# Changing a minibinder's interface with a DnaA domain-containing protein

The starting design was an 85-residue minibinder that laid its second and third helices against a chromosomal replication initiator DnaA domain-containing protein from Kaistiaceae. All structures and outcomes here were computed, and none was measured.

Target: MSESSRQLPLSLPHSAAMTREDFIVGRANQSAVALVDRYPDWPNPVALLVGPVGSGKTHLGQIWKAAAGASEIAARDLATAGLDELVGSGPVLVEDLHEEGVSQSALFHLLNLVRERRVSALLTSRVPLQALDFGLADLASRLRATVPAELSEPDDDLLALVVVKLFADRQLAVDPAVVDFISRRMERSLGAANRLVELLDHEALAAGRPITRQLAATVLSREAGDEPELPFDD

Starting binder: DDDDDDENKKKLISIFQALMSFLKKEIEKLKNNDDDDDNEEEIIFYKLIAAQVVRIFKKFYESGNYKLGYVYLSAMFKYVKAYAQ

Predicted structure:
């Protein structure tokens, strides 16, 4: 069964386990990336990723899920899940502890099963544990023992690097001054970066000209003034 | 354009070598510090960056997209320099 090491990562799983080398390491996410890269060598079999919308938390969770061969469940669905079967299938990604409707007793039961079965779990939250109100003292204590990793909002420098990467994926080399202009003015999320690069590519193609500071200023101004009509902004 | 391609190839190799050298020096500084425990996570960060730099270089060098690779590694170098200070 098994412990065949042929396709499983033992020392450097990272490029093979990350189907795309899309995740850019920076100050905002370095501890979380290191945590995922060290798997399965964790001091506690349960780890916690904490990060706001747009930090890359979900993407990094999916990278871990693929590397670990994990199943995935939303934290709010734990109360109705067959937890024995879930943990019996191997490692588990539990998404979004911060959401309403999370059964604390089901979560505690999951954590006990994970320890008993000696499997790993990765938990995610949009907010730190200190902001979560756990009425069960035993659960709070167990969660404080997890291996924590935080992702923060990307800073200007990380956004600039992500923007360069996203342009490069589209075969576009854009003047560093234009990249700096964009990164300082855009919404501080990786999803916004992706959306903005797509818009700039389309606008530049439609106009038959390169991506300039003037084009970037126009697109940024339009996005700032035209926010109410797009249901997919996040 | 073909002359620019040879120049861009040289630029890509040069920036890769400079960035790898910079990362090596930063790791050596941290290893030579008396307080090794505080430096371990920072050394891991620089090693993660180095692995990423190698993957980027291979991708763009092997595809012949030398100008794009140079732009990308230049952005990484700028980022890493800002972090080191």
């Amino acid at each position: 069964m098994s412990e065949s090491s042929r396709q499983l990562p033992l020392s450097l799983p990272h490029s093979a386990a990350m189907t795309r080398e899309d995740f850019i390491v920076g100050r905002a996410n370095q501890s979380a990336v290191a945590l995922v890269d060290r798997y399965p060598d964790w001091p506690n079999p349960v780890a916690l990723l904490v990060g706001p919308v747009g930090s890359g938390k979900t993407h990094l969770g999916q990278i871990w899920k693929a590397a670990a061969g994990a199943s995935e469940i939303a934290a709010r669905d734990l109360a109705t899940a067959g937890l024995d079967e879930l943990v019996g299938s191997g490692p588990v990604l539990v998404e979004d502890l911060h959401e309403e409707g999370v059964s604390q007793s089901a979560l505690f039961h999951l954590l006990n099963l994970v320890r008993e079965r000696r499997v790993s779990a990765l938990l995610t939250s949009r907010v730190p544990l200190q902001a979560l109100d756990f009425g069960l003292a035993d659960l709070a204590s167990r969660l404080r023992a997890t291996v924590p990793a935080e992702l923060s909002e990307p800073d200007d420098d990380l956004l600039a690097l992500v923007v360069v990467k996203l342009f490069a994926d589209r075969q576009l080399a854009v003047d560093p001054a234009v990249v700096d202009f964009i990164s300082r003015r855009m919404e501080r999320s990786l999803g916004a970066a992706n959306r903005l690069v797509e818009l700039l590519d389309h606008e530049a193609l439609a106009a038959g000209r390169p991506i300039t500071r003037q084009l970037a200023a126009t697109v940024l101004s339009r996005e700032a003034g035209d926010e109410p009509e797009l249901p997919f902004d996040d | 354009d073909d002359d620019d391609d040879d120049e861009n190839k040289k630029k890509l190799i040069s920036i890769f070598q400079a960035l790898m050298s910079f990362l090596k020096k930063e790791i050596e500084k941290l290893k030579n510090n008396d307080d090794d425990d505080d430096n371990e996570e920072e050394i891991i960060f620089y090693k993660l960056i180095a692995a990423q730099v190698v993957r980027i270089f291979k991708k763009f060098y092997e595809s012949g997209n030398y100008k794009l690779g140079y732009v990308y590694l230049s952005a990484m170098f700028k980022y890493v320099k800002a972090y080191a200070q």

On binder helix 2, F45, L48 and I49 gathered around target V25, Q52 hydrogen-bonded to that valine's backbone, and K59 formed a salt bridge with target D169. On helix 3, Y72, A75 and M76 covered target L161, V164 and K165, while Y79 and Y83 reached target R27.

## Round 1: K67R, V71S, Y79N and Y83F

With K67R, V71S, Y79N and Y83F in place, the binder appeared in the prediction to underperform the parent sequence, the best design so far. Binder R67 leaned on target A173, S71 only grazed the surface, and F83 added target Q30. Position 79 moved its hydrogen bond from the backbone of target R27 to that of V25. No single change could be blamed, and the set was dropped.

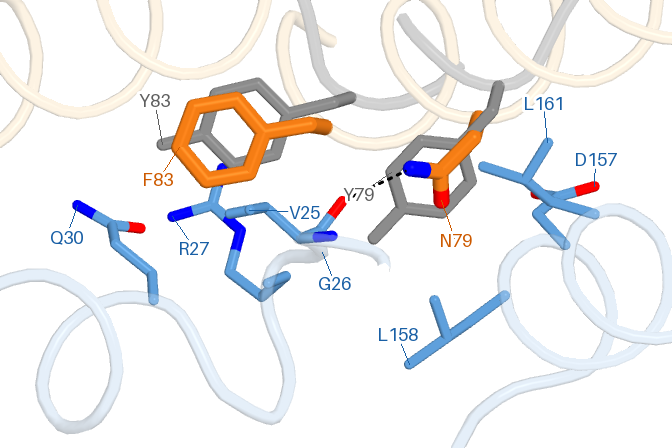
Y79N and Y83F near target V25, R27, Q30 and D157, with old side chains gray, new ones orange and target residues blue. The close-ups each come from a single predicted structure, whose polar contacts are dashed; only those that persist from model to model count as bonds in the text.

## Round 2: R55S and Y79W

When R55S and Y79W were applied, predicted binding weakened sharply, and neither was kept. The variant could not be placed reliably, so its contacts were unknown. Serine may have lost the arginine's contact with target E21, or tryptophan may have been too bulky between target G26 and L161.

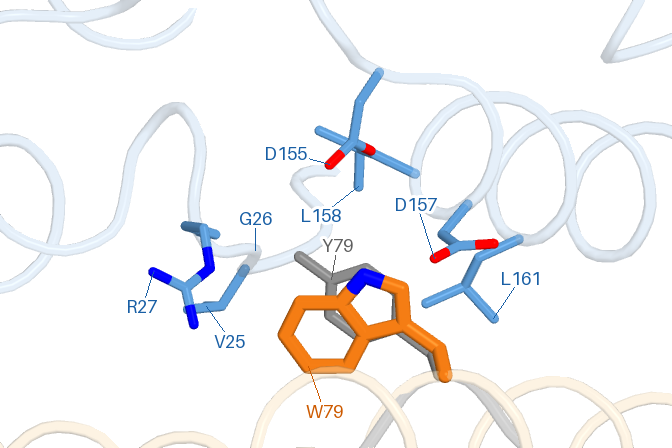
Y79W laid onto the earlier pose, near target G26, R27, D157 and L161.

## Round 3: Y79N

Y79N alone made the binder superior in predicted binding and entered the parent sequence. Asparagine gave up the tyrosine's broad contacts but stayed against target D157 and hydrogen-bonded to its backbone. Elsewhere, binder E42 gained a salt bridge to target R27, F45 reached the same arginine, and Q52 bonded to the backbone of target F23, although I49 left target V25. The smaller residue may have let helix 2 settle better. Its companions in round 1 had apparently masked the benefit.

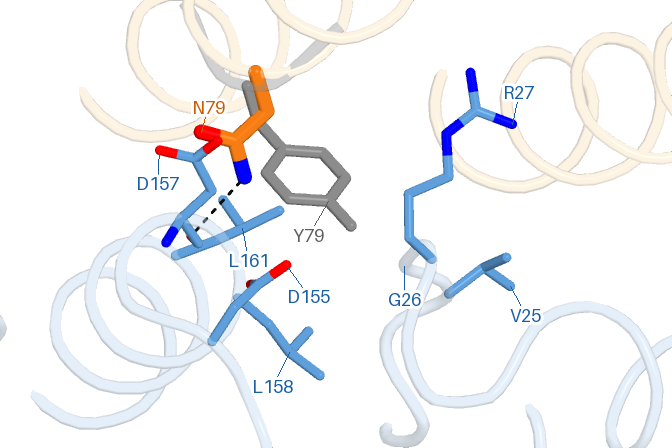
Y79N near target R27, D157, L158 and L161.

## Round 4: E41N and K59L

With E41N and K59L, computed binding went down steeply, and the pair was discarded. No dependable pose emerged. Binder E41 had only brushed target Q30, whereas K59 had paired with target D169, so I suspected the loss of that positive charge.

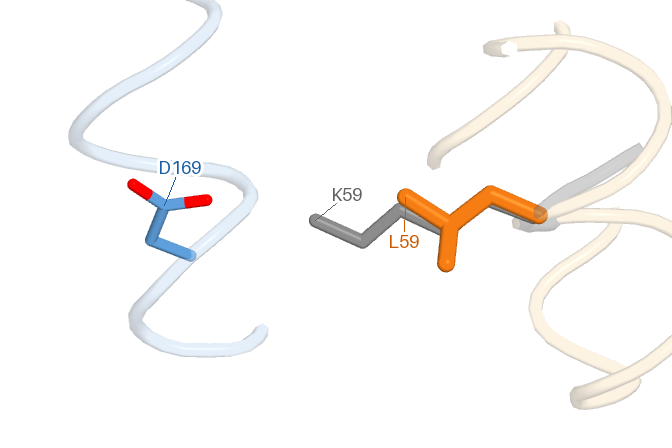
K59L laid onto the earlier pose, beside target D169.

## Round 5: Y72N

In the Y72N variant, the binder's modelled hold was far weaker, so tyrosine stayed. Its ring had covered target L161, V164 and K165, while asparagine reached only V164. Binder Q52 also lost its bond to target F23. This largely nonpolar patch seemed to need more cover than a short amide could offer.

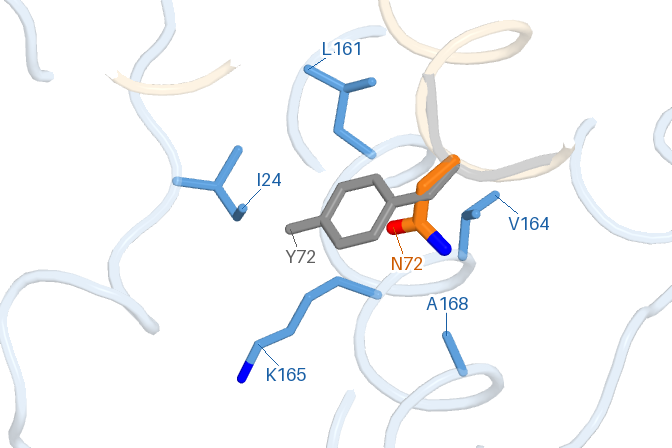
Y72N facing target L161, V164 and K165.

## Round 6: V71L and A75L

V71L and A75L were predicted to leave the binder better able to bind, and both joined the parent sequence. Where valine had scarcely reached the target, L71 rested against target V164 and P176. Position 75 moved from target V164 to A160, and binder L68 traded target Q171 and L172 for A168. The longer side chains probably filled spare room under helix 3, though their shares could not be separated.

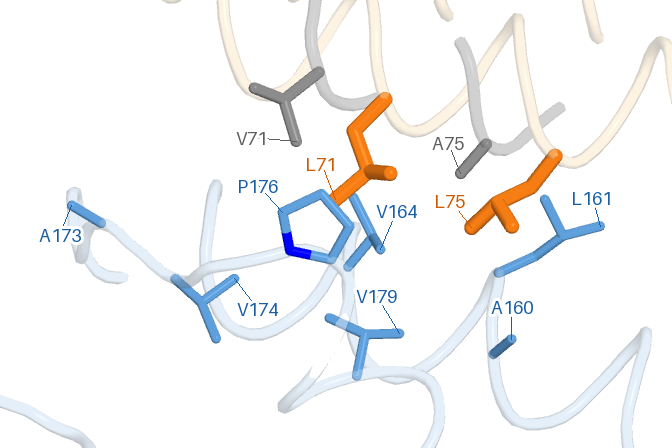
V71L and A75L near target A160, V164 and P176.

## Round 7: K59Y, L68I, L71V and Y83L

Carrying K59Y, L68I, L71V and Y83L, the binder fell far short of the parent sequence in the prediction and was set aside. Binder Y59 replaced the salt bridge to target D169 with a hydrogen bond, and I68 and V71 both lost target V164. Binder L83 still met target R27, but E42 and F45 let go of it. Both charge pairing and nonpolar burial probably suffered.

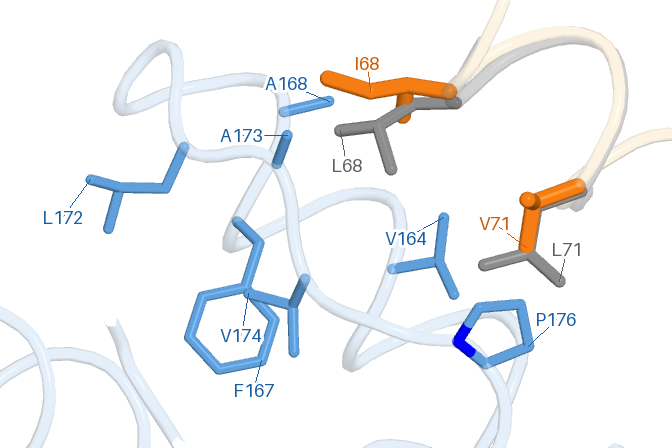
L68I and L71V near target V164, F167, A173 and P176.

## Round 8: I44Y, R55E, L71F and N79R

Once I44Y, R55E, L71F and N79R were applied, binding was expected to weaken, so none was retained. Binder Y44 hydrogen-bonded to target D37, F71 added target V179, and R79 paired with target D155. However, the pose shifted, binder E55 had no stable partner, and L48 left target V33 and A34. Repulsion between the new glutamate and target E21 may have contributed.

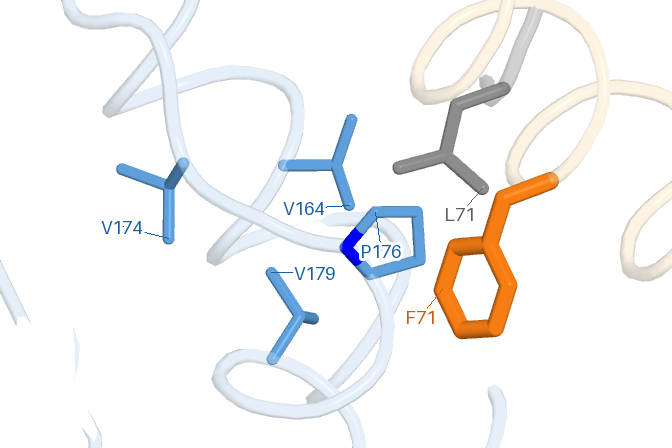
L71F near target V164, P176 and V179.

## Round 9: L48Y

L48Y made the binder inferior in predicted binding, and leucine remained. It had nestled among target V25, V33 and A34, whereas tyrosine kept only A34 and extended to D37. The ring was probably too long for that small hydrophobic patch.

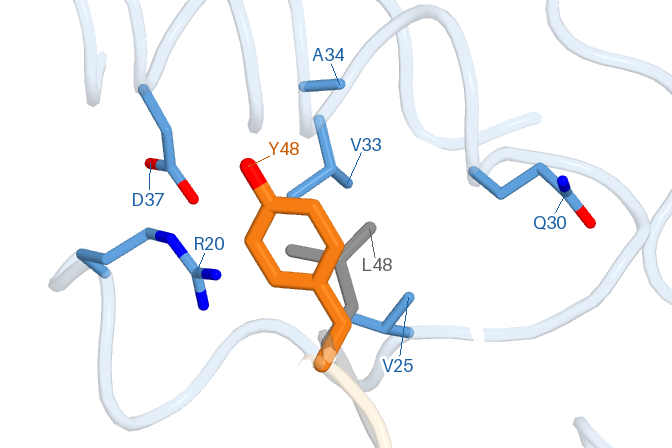
L48Y near target V25, V33, A34 and D37.

## Round 10: R55H

With R55H, computed binding stayed about level, and the parent sequence stood. Histidine removed a positive charge near target R20, kept contact with E21, and hydrogen-bonded to D22 and the E21 backbone. These favorable-looking contacts did not explain the lack of gain.

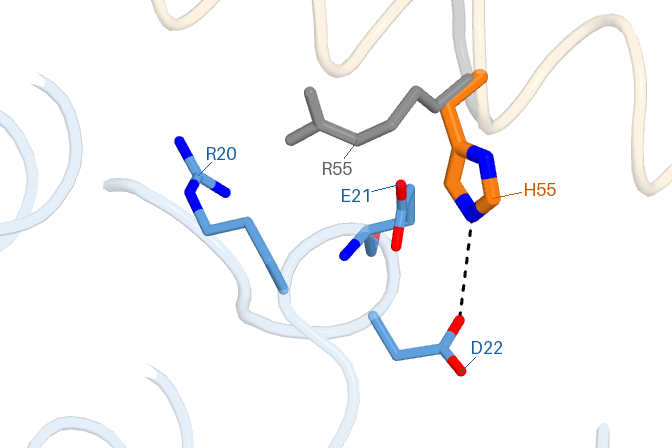
R55H beside target R20, E21 and D22.

## Round 11: Y83W

The Y83W variant's predicted hold was essentially unchanged, and it was not adopted. Either ring lay against target R27, and the larger one found no new partner.

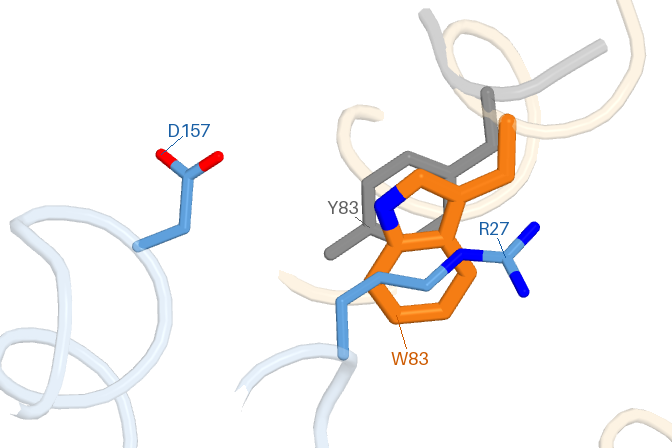
Y83W near target R27 and D157.

## Round 12: F45H and L75K

F45H and L75K were predicted to leave the binder much less able to bind, and both were rejected. In a shifted pose, binder H45 abandoned the target's V25–R27 loop for V33, A34 and D37. Binder K75 formed salt bridges with target D157 and D180, but E42 lost target R27, and L48 lost target V25 and V33. The new charge pairs apparently could not make up for displacing helix 2.

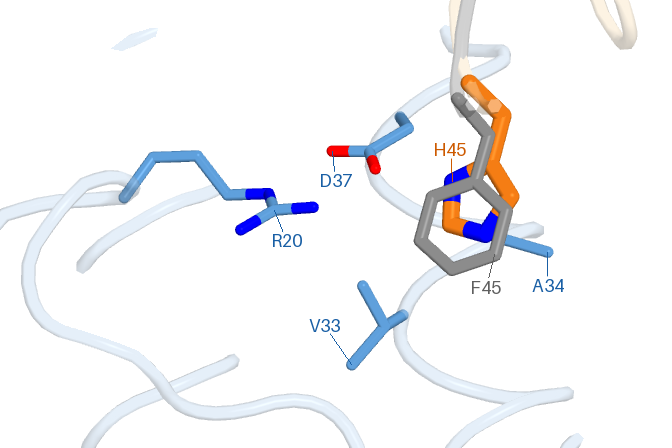
F45H near target V33, A34 and D37, with the old binder laid onto the new pose.

## Round 13: L71I and L75F

With L71I and L75F in place, the modelled binder greatly underperformed the parent sequence, so the leucines stayed. Binder I71 kept target V164 and P176, while F75 spread from target A160 to V164, P176, V179 and D180. The contacts alone did not explain the drop. Crowding by the ring was possible, as was a poorer fit of β-branched isoleucine in the helix.

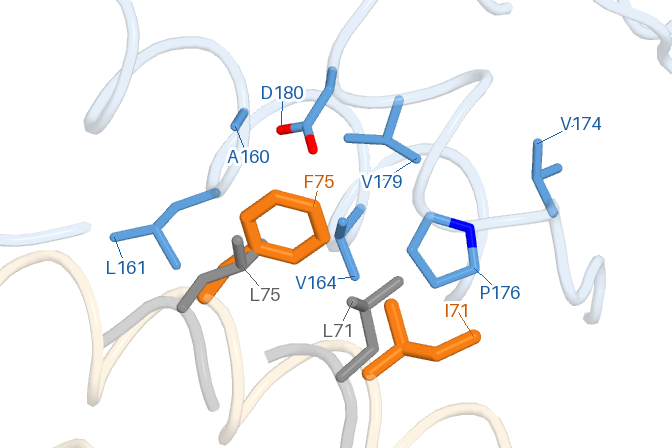
L71I and L75F near target A160, V164, P176 and D180.

## Round 14: D36G, R55H, I56M and Y72F

When D36G, R55H, I56M and Y72F were applied, predicted binding strengthened, and all four entered the parent sequence. Binder F72 kept target L161 and V164 and added I24, and M56 lay along target K165, which isoleucine had only skimmed. Binder H55 repeated its round 10 hydrogen bonds, while G36 made no lasting contact. Binder Q52 also bonded to the backbone of target E21, and K59 gained a salt bridge with target D22. Since R55H alone had been neutral, the gain probably required at least one of the other changes.

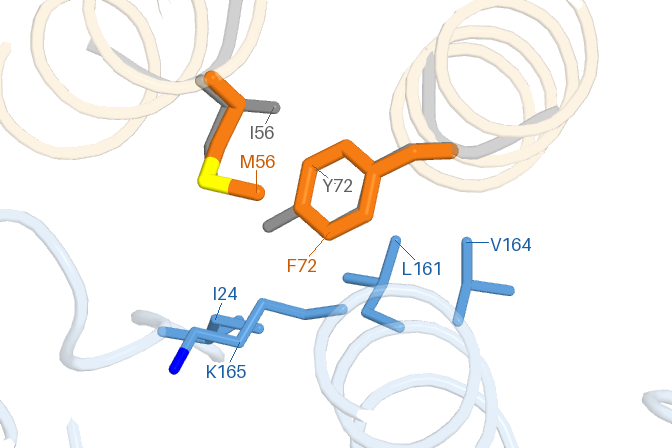
Y72F and I56M near target I24, L161, V164 and K165.

## Round 15: N39D, I49D, H55R and L75K

N39D, I49D, H55R and L75K made the binder far inferior in predicted binding and were dropped. Neither aspartate engaged the target, and R55 lost the bond to target D22. Binder K75 paired with target D157, but the pose shifted, and E42 and F45 left target R27. The resemblance to round 12 cast suspicion on the lysine, although it was never tested alone.

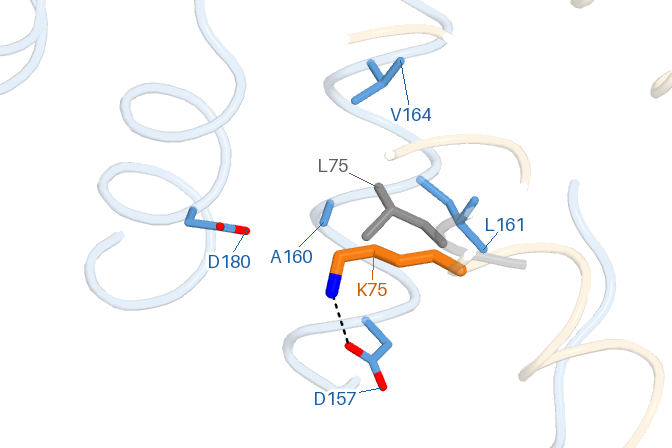
L75K near target D157, A160 and L161.

## Round 16: L48M

With L48M, computed binding stayed about the same, and leucine was kept. Methionine preserved contact with target V25, V33 and A34 and added Q30. Its flexible chain presumably adapted to the patch where tyrosine could not.

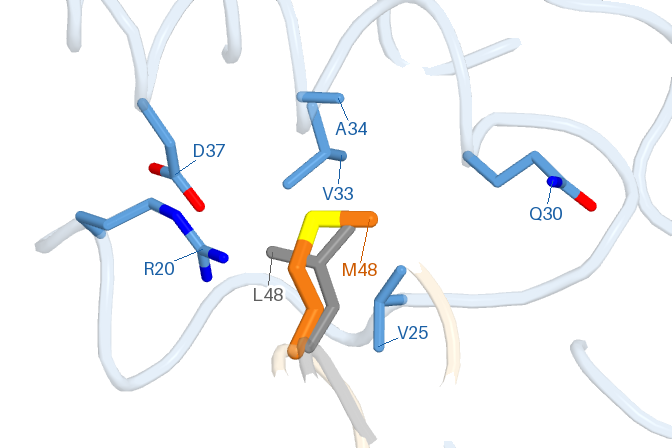
L48M near target V25, Q30, V33 and A34.

## The final design and what the target wants

The best design came from round 14 and was predicted to bind far better than the start. It carried D36G, R55H, I56M, V71L, Y72F, A75L and Y79N.

Final binder: DDDDDDENKKKLISIFQALMSFLKKEIEKLKNNDDGDDNEEEIIFYKLIAAQVVHMFKKFYESGNYKLGYLFLSLMFKNVKAYAQ

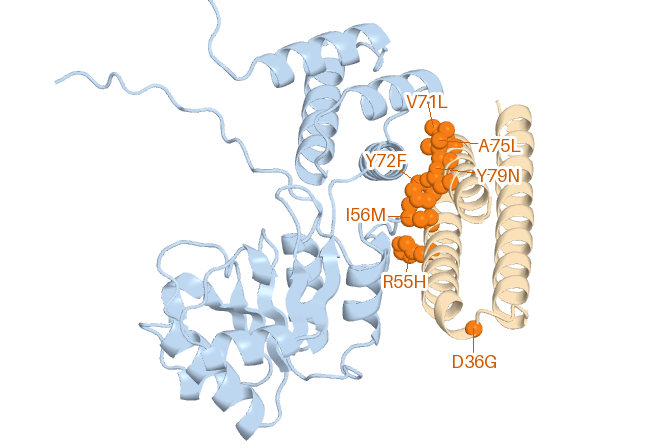
The final complex, with the target pale blue, the binder pale orange and side chains that differ from the start as orange spheres.

On binder helix 2, the predictions favored F45 against the target's V25–R27 loop and leucine or methionine at 48 over target V25, V33 and A34. Polar contacts flanked them: binder E42 paired with target R27, Q52 and H55 hydrogen-bonded to the target backbone, and K59 bridged to target D22 and D169.

On helix 3, they favored leucines at 68, 71 and 75 over the nonpolar surface around target V164, and an aromatic ring at 72 against target L161. Asparagine suited position 79 better than tyrosine, while position 83 accepted tyrosine or tryptophan against target R27.

The predictions argued against tyrosine at 48 and asparagine at 72. Less certainly, because these came with other changes, they disfavored lysine or phenylalanine at 75, tryptophan or arginine at 79, and replacing K59. Variants that pulled binder E42 and F45 away from target R27 fared poorly, even when they gained salt bridges elsewhere.